Target, adenine phosphoribosyltransferase from Rhabditida: MKLMRNPSLVDELCKTVAEHVRAEIPVPVNAVCGLESRGFLFGPPIAIALNVPFIPIRKKGKLPGKVLQASYKKEYGEDTLEMQADALDAQSKVLLVDDLLATGGTLAAAIELIEKAGGEVVEAFILVQLTYLNPLAHIPKHAPVFSLIEIDHQ
Binder at the start, a nanobody: QVQLVESGGGLVQPGGSLRLSCAASGFTISKSGVSWVRQAPGEGFEWVSSIYRRGTTYDGDSAKGRFTTSRDDAKNTLYLQMSNLQPEDTGVYYCATLVLDSDYELVWSWGQGTQVTVSS

Here is the predicted structure of the unmutated complex.
């Protein structure tokens, strides 16, 4: 995880996200969701900066208790994401965070999972989006996606 | 390949002003984000400020009220206008950006830095 090797710049990114949320998102965010594994390293510092809970989204079979599931296609088969069934509710206004958006399948599944739990994804916040892969074609149009950086060529 | 080259450092008296430049190549600064980071002698790196693709700037605690970050998209260049400089602002100033390596891992790419010295 080379991103995490410079703590001053990680601190910058987390403060940047917090300031973005306060300035640009019109509703109060009250939870941060992040995806295993890199989202677990990047998401909790953001949640701390916002002073809200961090809710992990994990691959199938990794969380205790009752879970909700959503699946997505990958090159060879299908993956399933899970969230604890009691982690969110109808009052949850979720910032969904990830470091890289490539093809969009994982992010779409995470959005579905949050909505199954009763929460609202007020924004999917991404550090870097690979626009040449057209990831937004696979994302529900009602879920806003924002990225700090776009890469438009391979 | 991504390259960042800082310039504009020098010796300045307390209370003075200085403008740093960061010339970027290998990527389009207006679609990306670039940060100013500094390092005082014997200390760790301190985030100074950032600007991202929408032109919004984000300032660290040391920069608020004194430093202004801007960019010239036509020149692919980032600027840091520093005012009311004090001895504690002395250090090497770097610009840094996130790049994607061949394993699809985000890594920081750095310039060589430019020295700022605030001294009587």
């Amino acid at each position: 995880m080379k991103l995490m090797r410079n703590p001053s710049l990680v601190d910058e990114l987390c403060k940047t996200v917090a300031e973005h949320v306060r300035a640009e998102i019109p509703v109060p965010v009250n939870a941060v969701c992040g995806l295993e594994s890199r989202g677990f390293l990047f998401g909790p510092p953001i949640a701390i900066a916002l002073n809200v809970p961090f809710i992990p989204i994990r691959k199938k079979g990794k969380l205790p208790g009752k879970v909700l599931q959503a699946s997505y296609k990958k090159e060879y088969g299908e993956d399933t994401l899970e969230m604890q069934a009691d982690a969110l509710d109808a009052q949850s206004k979720v910032l969904l965070v990830d470091d890289l958006l490539a093809t969009g399948g994982t992010l779409a599944a995470a959005i579905e999972l949050i909505e199954k739990a009763g929460g609202e994804v007020v924004e999917a916040f991404i550090l870097v989006q690979l626009t040449y892969l057209n990831p937004l074609a696979h994302i529900p149009k009602h879920a806003p996606v924002f990225s700090l950086i776009e890469i438009d060529h391979q | 390949q991504v390259q960042l080259v800082e310039s504009g450092g020098g010796l300045v008296q307390p209370g003075g002003s200085l403008r740093l430049s960061c010339a970027a190549s290998g990527f389009t600064i207006s679609k990306s984000g670039v940060s100013w980071v500094r390092q005082a002698p014997g200390e760790g790196f301190e985030w100074v400020s950032s600007i991202y693709r929408r032109g919004t700037t984000y300032d660290g605690d040391s920069a608020k009220g004194r430093f202004t970050t801007s960019r010239d998209d036509a020149k692919n260049t980032l600027y840091l206008q520093m005012s009311n400089l004090q001895p504690e602002d002395t250090g090497v100033y770097y610009c840094a950006t996130l790049v994607l390596d061949s394993d699809y891992e985000l890594v920081w790419s750095w310039g060589q830095g430019t020295q700022v010295t605030v001294s009587s």

The target is an enzyme that recycles adenine into AMP. The nanobody sits against helices near the target's N-terminus, two nearby strands and the loops beside them. Much of this surface is greasy: Leu3, Leu9, Leu13, Phe125, Leu127, Val128, Phe146, Leu148 and Ile149. Charges are scattered around it, with Glu12, Glu19, Glu150 and Asp152 negative, and Lys2 and Arg38 positive.

In the starting model, the binder's CDR1 and CDR2 loops cover the strand carrying Phe146 to Ile151 and the helix residues beside it, while CDR3 reaches Lys2, Leu3 and the 127 to 130 strand. Binder residues are numbered sequentially along the chain, not by an antibody scheme.

Everything below, structures and outcomes alike, is computed by a structure prediction model; none of it has been tested at the bench. Each variant is compared with the baseline, meaning the best design so far.

## Variant 1: Lys31Tyr

The complex between the target and the Lys31Tyr variant is predicted to bind about as tightly as the baseline, which stays unchanged. Lys31, in CDR1, pairs backbone to backbone with the target's Glu150 and forms a salt bridge with Asp152. Tyr31 keeps the backbone hydrogen bond and lays its ring against Asp152 instead. The salt bridge is probably worth little here, since losing it costs nothing noticeable.

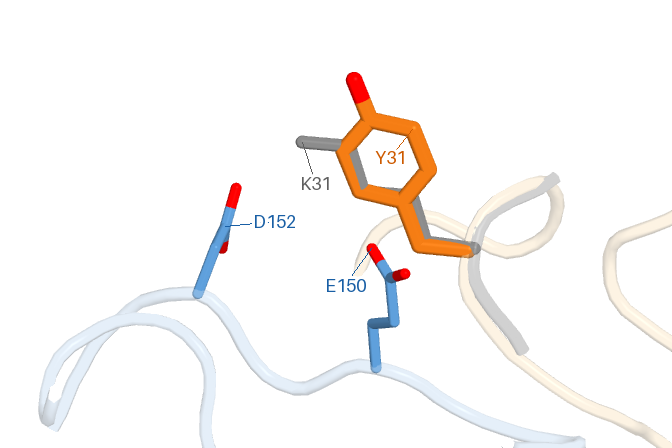
Lys31Tyr in close-up, with the old side chain in gray, the new one in orange and the target's Glu150 and Asp152 in blue. Throughout, dashed lines are the polar contacts of just the one model drawn; the text follows the consensus of the predictions, so the two can differ.

## Variant 2: Arg54Val + Asp59Lys + Leu100Gln + Leu106Glu

This combination in the binder is expected to lower affinity for the target by a large margin, so the baseline stands. In the baseline, Arg54 in CDR2 rests on Phe146, and Asp59 has no steady partner. The two CDR3 leucines are busier: Leu100 touches the target's Leu100 and Leu130, while Leu106 bonds to Leu3 through its backbone and nestles against Asp99, Leu127 and Val128. With all four substitutions, the model finds no placement it can trust, so there are no new contacts to read. A likely contributor is the polar Gln100 and charged Glu106 facing greasy surface, but the four changes are not separated.

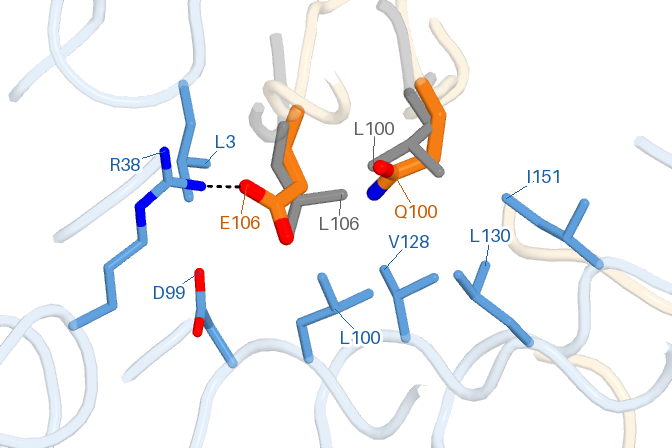
Leu106Glu and Leu100Gln in close-up, with the target's Leu3, Arg38, Asp99, Leu100, Val128, Leu130 and Ile151.

## Variant 3: Tyr52Trp

Computed scoring of Tyr52Trp against the target places it plainly above the baseline, and the substitution is carried forward. Tyr52, in CDR2, hydrogen-bonds to Glu12 and touches Thr16, Leu148 and Ile149. Trp52 gives up the hydrogen bond and the Ile149 contact, but keeps Thr16 and Leu148 and adds Val17, His20, Phe125 and Phe146. The gain probably comes from the larger aromatic surface, which suits a patch this rich in greasy and aromatic side chains.

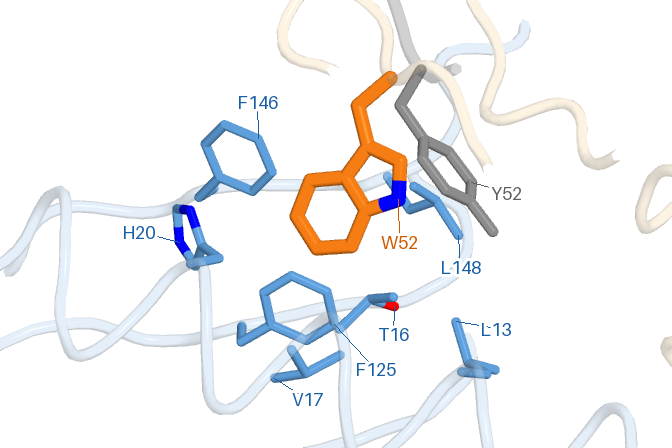
Tyr52Trp in close-up, with the target's Leu13, Thr16, Val17, His20, Phe125, Phe146 and Leu148.

## Variant 4: Leu106Ile

It would seem that Leu106Ile leaves predicted affinity for the target about where it was, and the baseline keeps its leucine. At this CDR3 position, Ile106 repeats what Leu106 does: the backbone pairing with Leu3 and the contacts with Asp99, Leu127 and Val128. The two side chains are equally greasy and the same size, which probably explains the tie. The one loss is nearby, where the binder's Leu98 no longer touches Leu3.

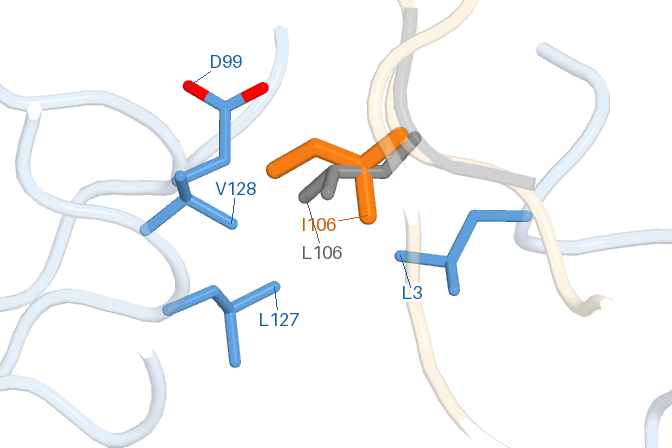
Leu106Ile in close-up, with the target's Leu3, Asp99, Leu127 and Val128.

## Variant 5: Arg53Phe

Once Arg53Phe is made, the modelled interaction with the target is severely undermined, and the baseline is kept. Arg53, in CDR2, forms a salt bridge with Glu150, and its side chain also hydrogen-bonds to the backbone of Ser147 while lying along Leu148. Phe53 still touches Ser147 and Leu148, but it can replace neither the charge pairing nor the hydrogen bond. That loss is the likeliest reason for the drop, even though the binder's Ser32 and Leu98 both pick up contact with Ile149.

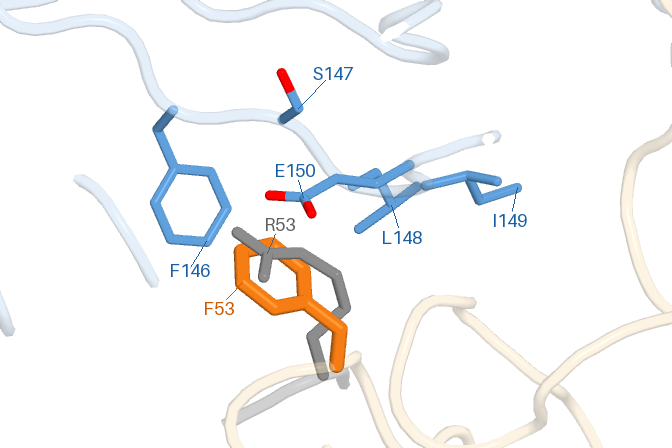
Arg53Phe in close-up, with the target's Phe146, Ser147, Leu148, Ile149 and Glu150.

## Variant 6: Gly33Ala

The complex between the target and the Gly33Ala variant is predicted to bind more tightly than the baseline, and alanine is carried forward. Gly33, in CDR1, has no side chain and only grazes Leu148 and Ile149. Ala33 adds a single methyl group, which settles against Leu148. A small greasy group meeting a greasy residue is a plausible source of the improvement.

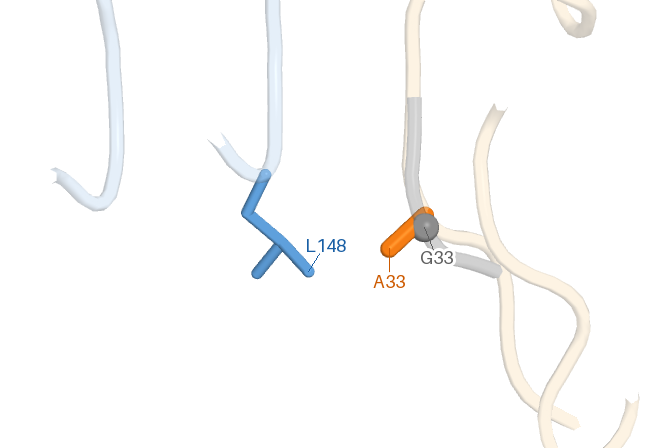
Gly33Ala in close-up, with the target's Leu148.

## Variant 7: Ser32Ala + Ala33Phe + Arg53Glu + Val107Leu

Together, these substitutions in the binder are expected to lower affinity for the target drastically, so the baseline is unchanged. In CDR1, Ala32 grazes Leu148 and Ile149 much as Ser32 does, while Phe33 reaches Leu13 and Ile149 as well as Leu148. In CDR3, Leu107 stays on Lys2, as Val107 does. The striking change is in CDR2, where Arg53 loses its salt bridge and hydrogen bond, and Glu53 sets a negative charge near the negative Glu150. That repulsion is the leading suspect, though the variant cannot clear the bulky Phe33.

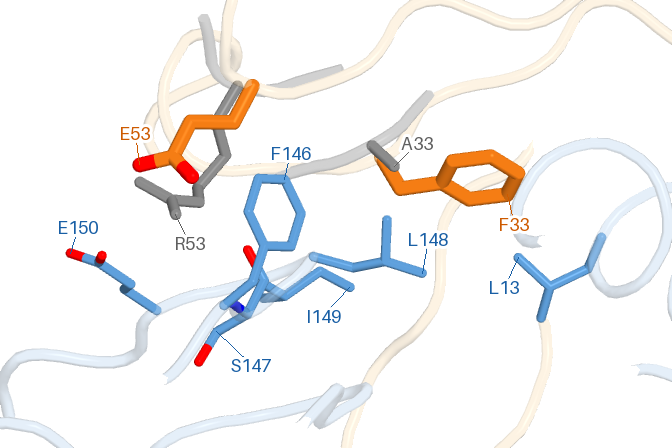
Arg53Glu and Ala33Phe in close-up, with the target's Leu13, Phe146, Ser147, Leu148, Ile149 and Glu150.

## Variant 8: Trp108Leu

Computed scoring of Trp108Leu against the target places it about level with the baseline, which keeps its tryptophan. Trp108, in CDR3, hydrogen-bonds through its side chain to the backbone of Leu3 and covers Leu3, Asn6 and Leu9. Leu108 holds on to Leu3 alone, but gains a backbone-to-backbone hydrogen bond with Met1. Nearby, the binder's Glu105 trades a hydrogen bond to the backbone of Lys2 for a salt bridge with that residue. Gains and losses may simply offset each other.

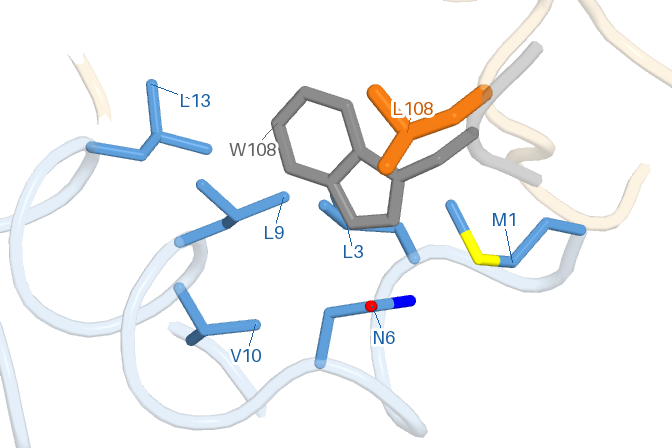
Trp108Leu in close-up, with the target's Met1, Leu3, Asn6, Leu9, Val10 and Leu13.

## Variant 9: Tyr58Glu + Asp101Glu + Glu105Tyr + Leu106Phe

It would seem that this set leaves predicted affinity for the target far lower, and the baseline stands. Before the change, Tyr58 in CDR2 lies against Thr16 and Glu19. In CDR3, Asp101 forms a salt bridge with Lys2, Glu105 hydrogen-bonds to the backbone of Lys2, and Leu106 holds its place by Leu3, Asp99, Leu127 and Val128. Afterwards the model offers no reliable arrangement. Glu58 would bring a negative charge toward Glu19, which may hurt, but nothing here isolates one substitution from the others.

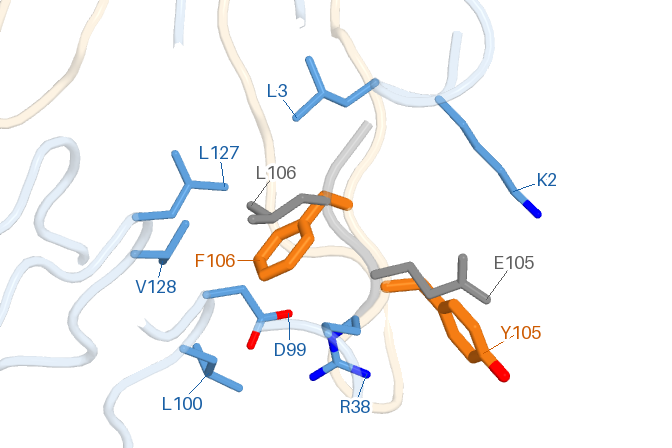
Leu106Phe and Glu105Tyr in close-up, with the target's Lys2, Leu3, Arg38, Asp99, Leu100, Leu127 and Val128.

## Variant 10: Arg54Lys

Once Arg54Lys is made, the modelled interaction with the target is preserved about as in the baseline, which stays as it is. Arg54, in CDR2, rests on Phe146; Lys54 keeps the positive charge but finds no steady partner. The binder's Leu100 also loses touch with the target's Leu100. Since the outcome hardly moves, the Phe146 contact made by Arg54 is probably a minor one.

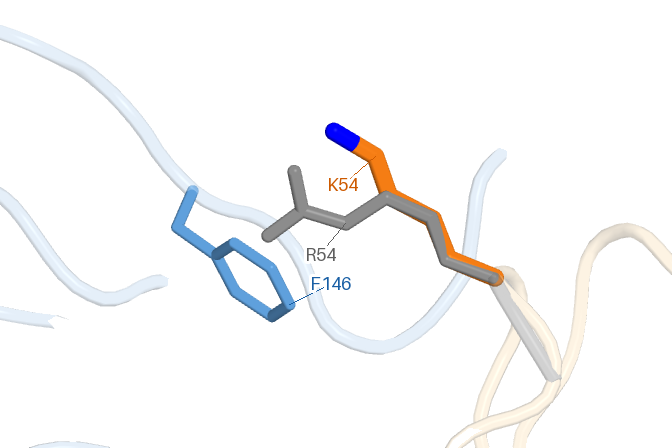
Arg54Lys in close-up, with the target's Phe146.

## Variant 11: Trp108His

The complex between the target and the Trp108His variant is predicted to bind about as tightly as the baseline, so tryptophan remains. His108 loses both the hydrogen bond to the backbone of Leu3 and the contact with that residue's side chain. It keeps Asn6 and Leu9 and adds a hydrogen bond to Asn6. That new polar contact may make up for what the smaller ring gives away.

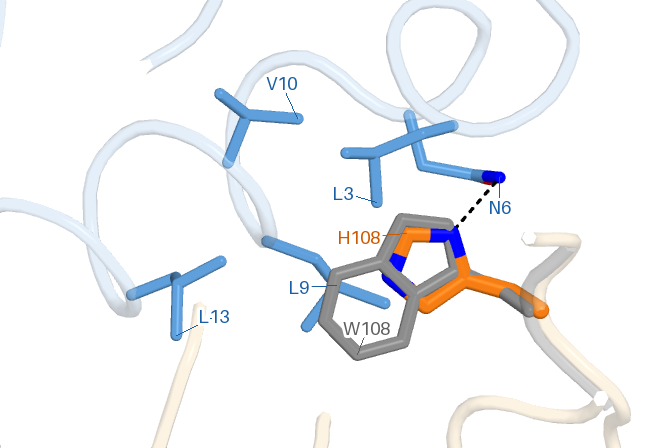
Trp108His in close-up, with the target's Leu3, Asn6, Leu9, Val10 and Leu13.

## Variant 12: Trp52Met

Trp52Met in the binder is expected to lower affinity for the target, a plain loss, and Trp52 stays in the baseline. Of the six residues Trp52 touches, Met52 keeps only Leu148, leaving Thr16, Val17, His20, Phe125 and Phe146. New hydrogen bonds from Ala33 to Leu148 and from Ser50 to Thr16 do not rescue it. Methionine is greasy but slimmer and not aromatic, so it probably cannot cover this patch.

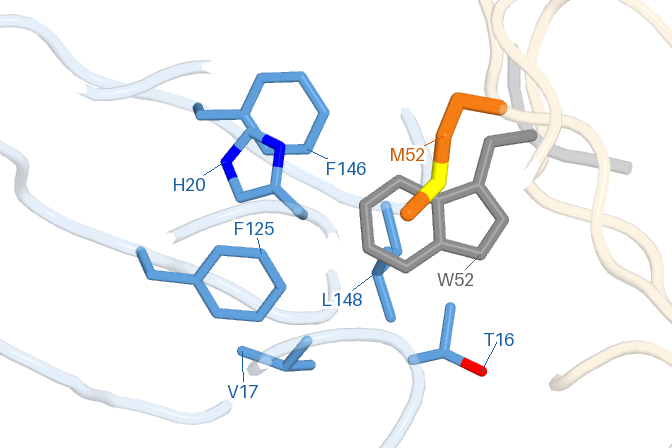
Trp52Met in close-up, with the target's Thr16, Val17, His20, Phe125, Phe146 and Leu148.

## Variant 13: Ser32Ala + Leu106Ile + Val107Tyr + Trp108Phe

Computed scoring of this combination against the target places it plainly above the baseline, and all four substitutions are carried forward. In CDR1, Ala32 now rests on Ile149, and its neighbor Ala33 gains a backbone hydrogen bond with Leu148. In CDR3, Ile106 keeps every contact of Leu106, and Tyr107 stays on Lys2. Phe108 gives up Trp108's hydrogen bond to Leu3 but keeps Leu3, Asn6 and Leu9 and adds Val10. Better greasy contact may help, but the four arrive together; only Leu106Ile has been seen alone, and it made no real difference to the earlier baseline.

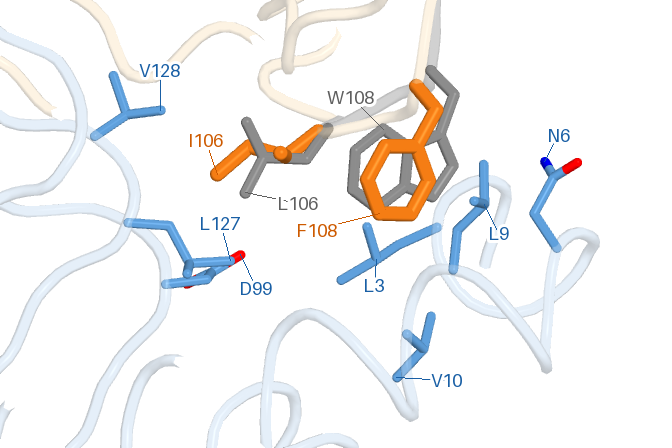
Leu106Ile and Trp108Phe in close-up, with the target's Leu3, Asn6, Leu9, Val10, Asp99, Leu127 and Val128.

## Variant 14: Tyr58Val + Leu98Ile + Tyr104Thr + Tyr107Phe

It would seem that this set leaves predicted affinity for the target far lower, and the baseline is retained. In CDR2, Val58 keeps Glu19 but loses the contacts Tyr58 has with Thr16 and His20. In CDR3, Ile98 swaps Leu127 for Leu13 while holding Ile149, and Phe107 adds Met1 to Lys2. Thr104 still bonds to Arg38 through its backbone and touches Leu100, just as Tyr104 does. The smaller side chain at 58 may contribute, but the contacts do not account for so large a fall.

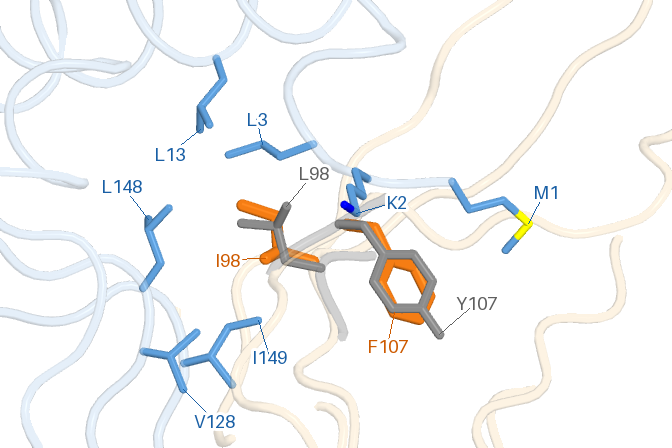
Leu98Ile and Tyr107Phe in close-up, with the target's Met1, Lys2, Leu3, Leu13, Val128, Leu148 and Ile149.

## Variant 15: Phe108Glu

Once Phe108Glu is made, the modelled interaction with the target is plainly undermined, and Phe108 stays. Glu108 gains a hydrogen bond to Asn6 and still touches Asn6 and Leu9, but it leaves Leu3 and Val10. Elsewhere, Ala33 loses its backbone bond to Leu148, and Glu105 loses its bond to the backbone of Lys2. A negative charge is probably a poor fit among greasy neighbors.

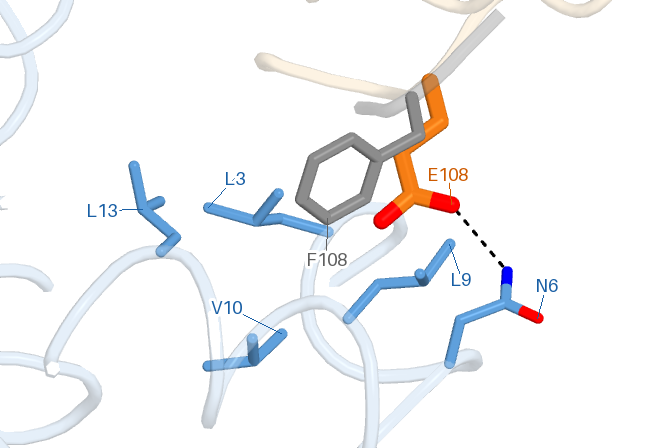
Phe108Glu in close-up, with the target's Leu3, Asn6, Leu9, Val10 and Leu13.

## Variant 16: Tyr107Asp

The complex between the target and the Tyr107Asp variant is predicted to bind about as tightly as the baseline, which keeps its tyrosine. Both side chains lie against Lys2, in CDR3's share of the interface. Asp107 is much smaller, but its negative charge suits the positive lysine, which may compensate. A few contacts made by Lys31, Leu98 and Trp110 fall away without visible cost.

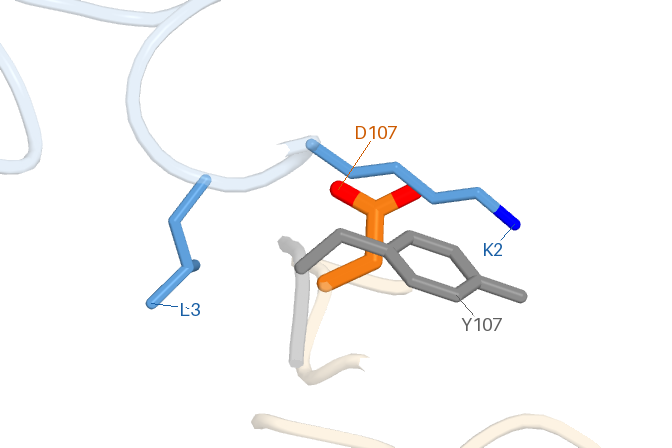
Tyr107Asp in close-up, with the target's Lys2 and Leu3.

## The best design

The overall best is the design from variant 13, which combines Ser32Ala, Gly33Ala, Tyr52Trp, Leu106Ile, Val107Tyr and Trp108Phe. It is predicted to bind far better than the starting nanobody, and the model is confident in its interface.

Final binder: QVQLVESGGGLVQPGGSLRLSCAASGFTISKAAVSWVRQAPGEGFEWVSSIWRRGTTYDGDSAKGRFTTSRDDAKNTLYLQMSNLQPEDTGVYYCATLVLDSDYEIYFSWGQGTQVTVSS

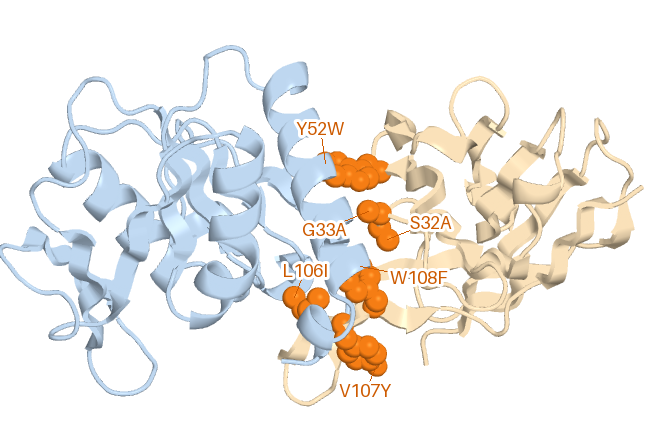
The whole final complex, with the target in pale blue, the binder in pale orange and the side chains that differ from the start as orange spheres.

## What this target wants from a binder

The predictions favor a broad aromatic side chain at position 52, over the patch formed by Thr16, Val17, His20, Phe125, Phe146 and Leu148. Tryptophan does better there than tyrosine or methionine. Next to it, position 53 calls for arginine, to pair with Glu150 and reach the backbone of Ser147. Phenylalanine there is very costly, and glutamate appears only in a combination that fails badly.

At position 33, a small greasy side chain is favored: alanine improves on glycine, while phenylalanine has been tried only alongside the suspect Glu53. Position 106 accepts leucine or isoleucine equally, against Asp99, Leu127 and Val128; glutamate and phenylalanine appear there only in failing groups.

Position 108 is forgiving. Tryptophan, leucine and histidine come out level, and phenylalanine belongs to the best combination, but glutamate is a poor choice beside Leu3, Leu9 and Val10. Position 107, facing Lys2, takes tyrosine or aspartate equally well. Positions 31 and 54 tolerate the single changes tried, so their side chains seem to matter less.

Some advice stays tentative. Keeping Tyr58, Leu98, Leu100, Asp101 and Glu105 looks prudent, because the groups that alter them do badly, but no variant tests any of them alone. Above all, the predictions favor avoiding negative charge near Glu150 or in the greasy pocket around position 108, and not giving up the arginine at 53 for extra greasy contact.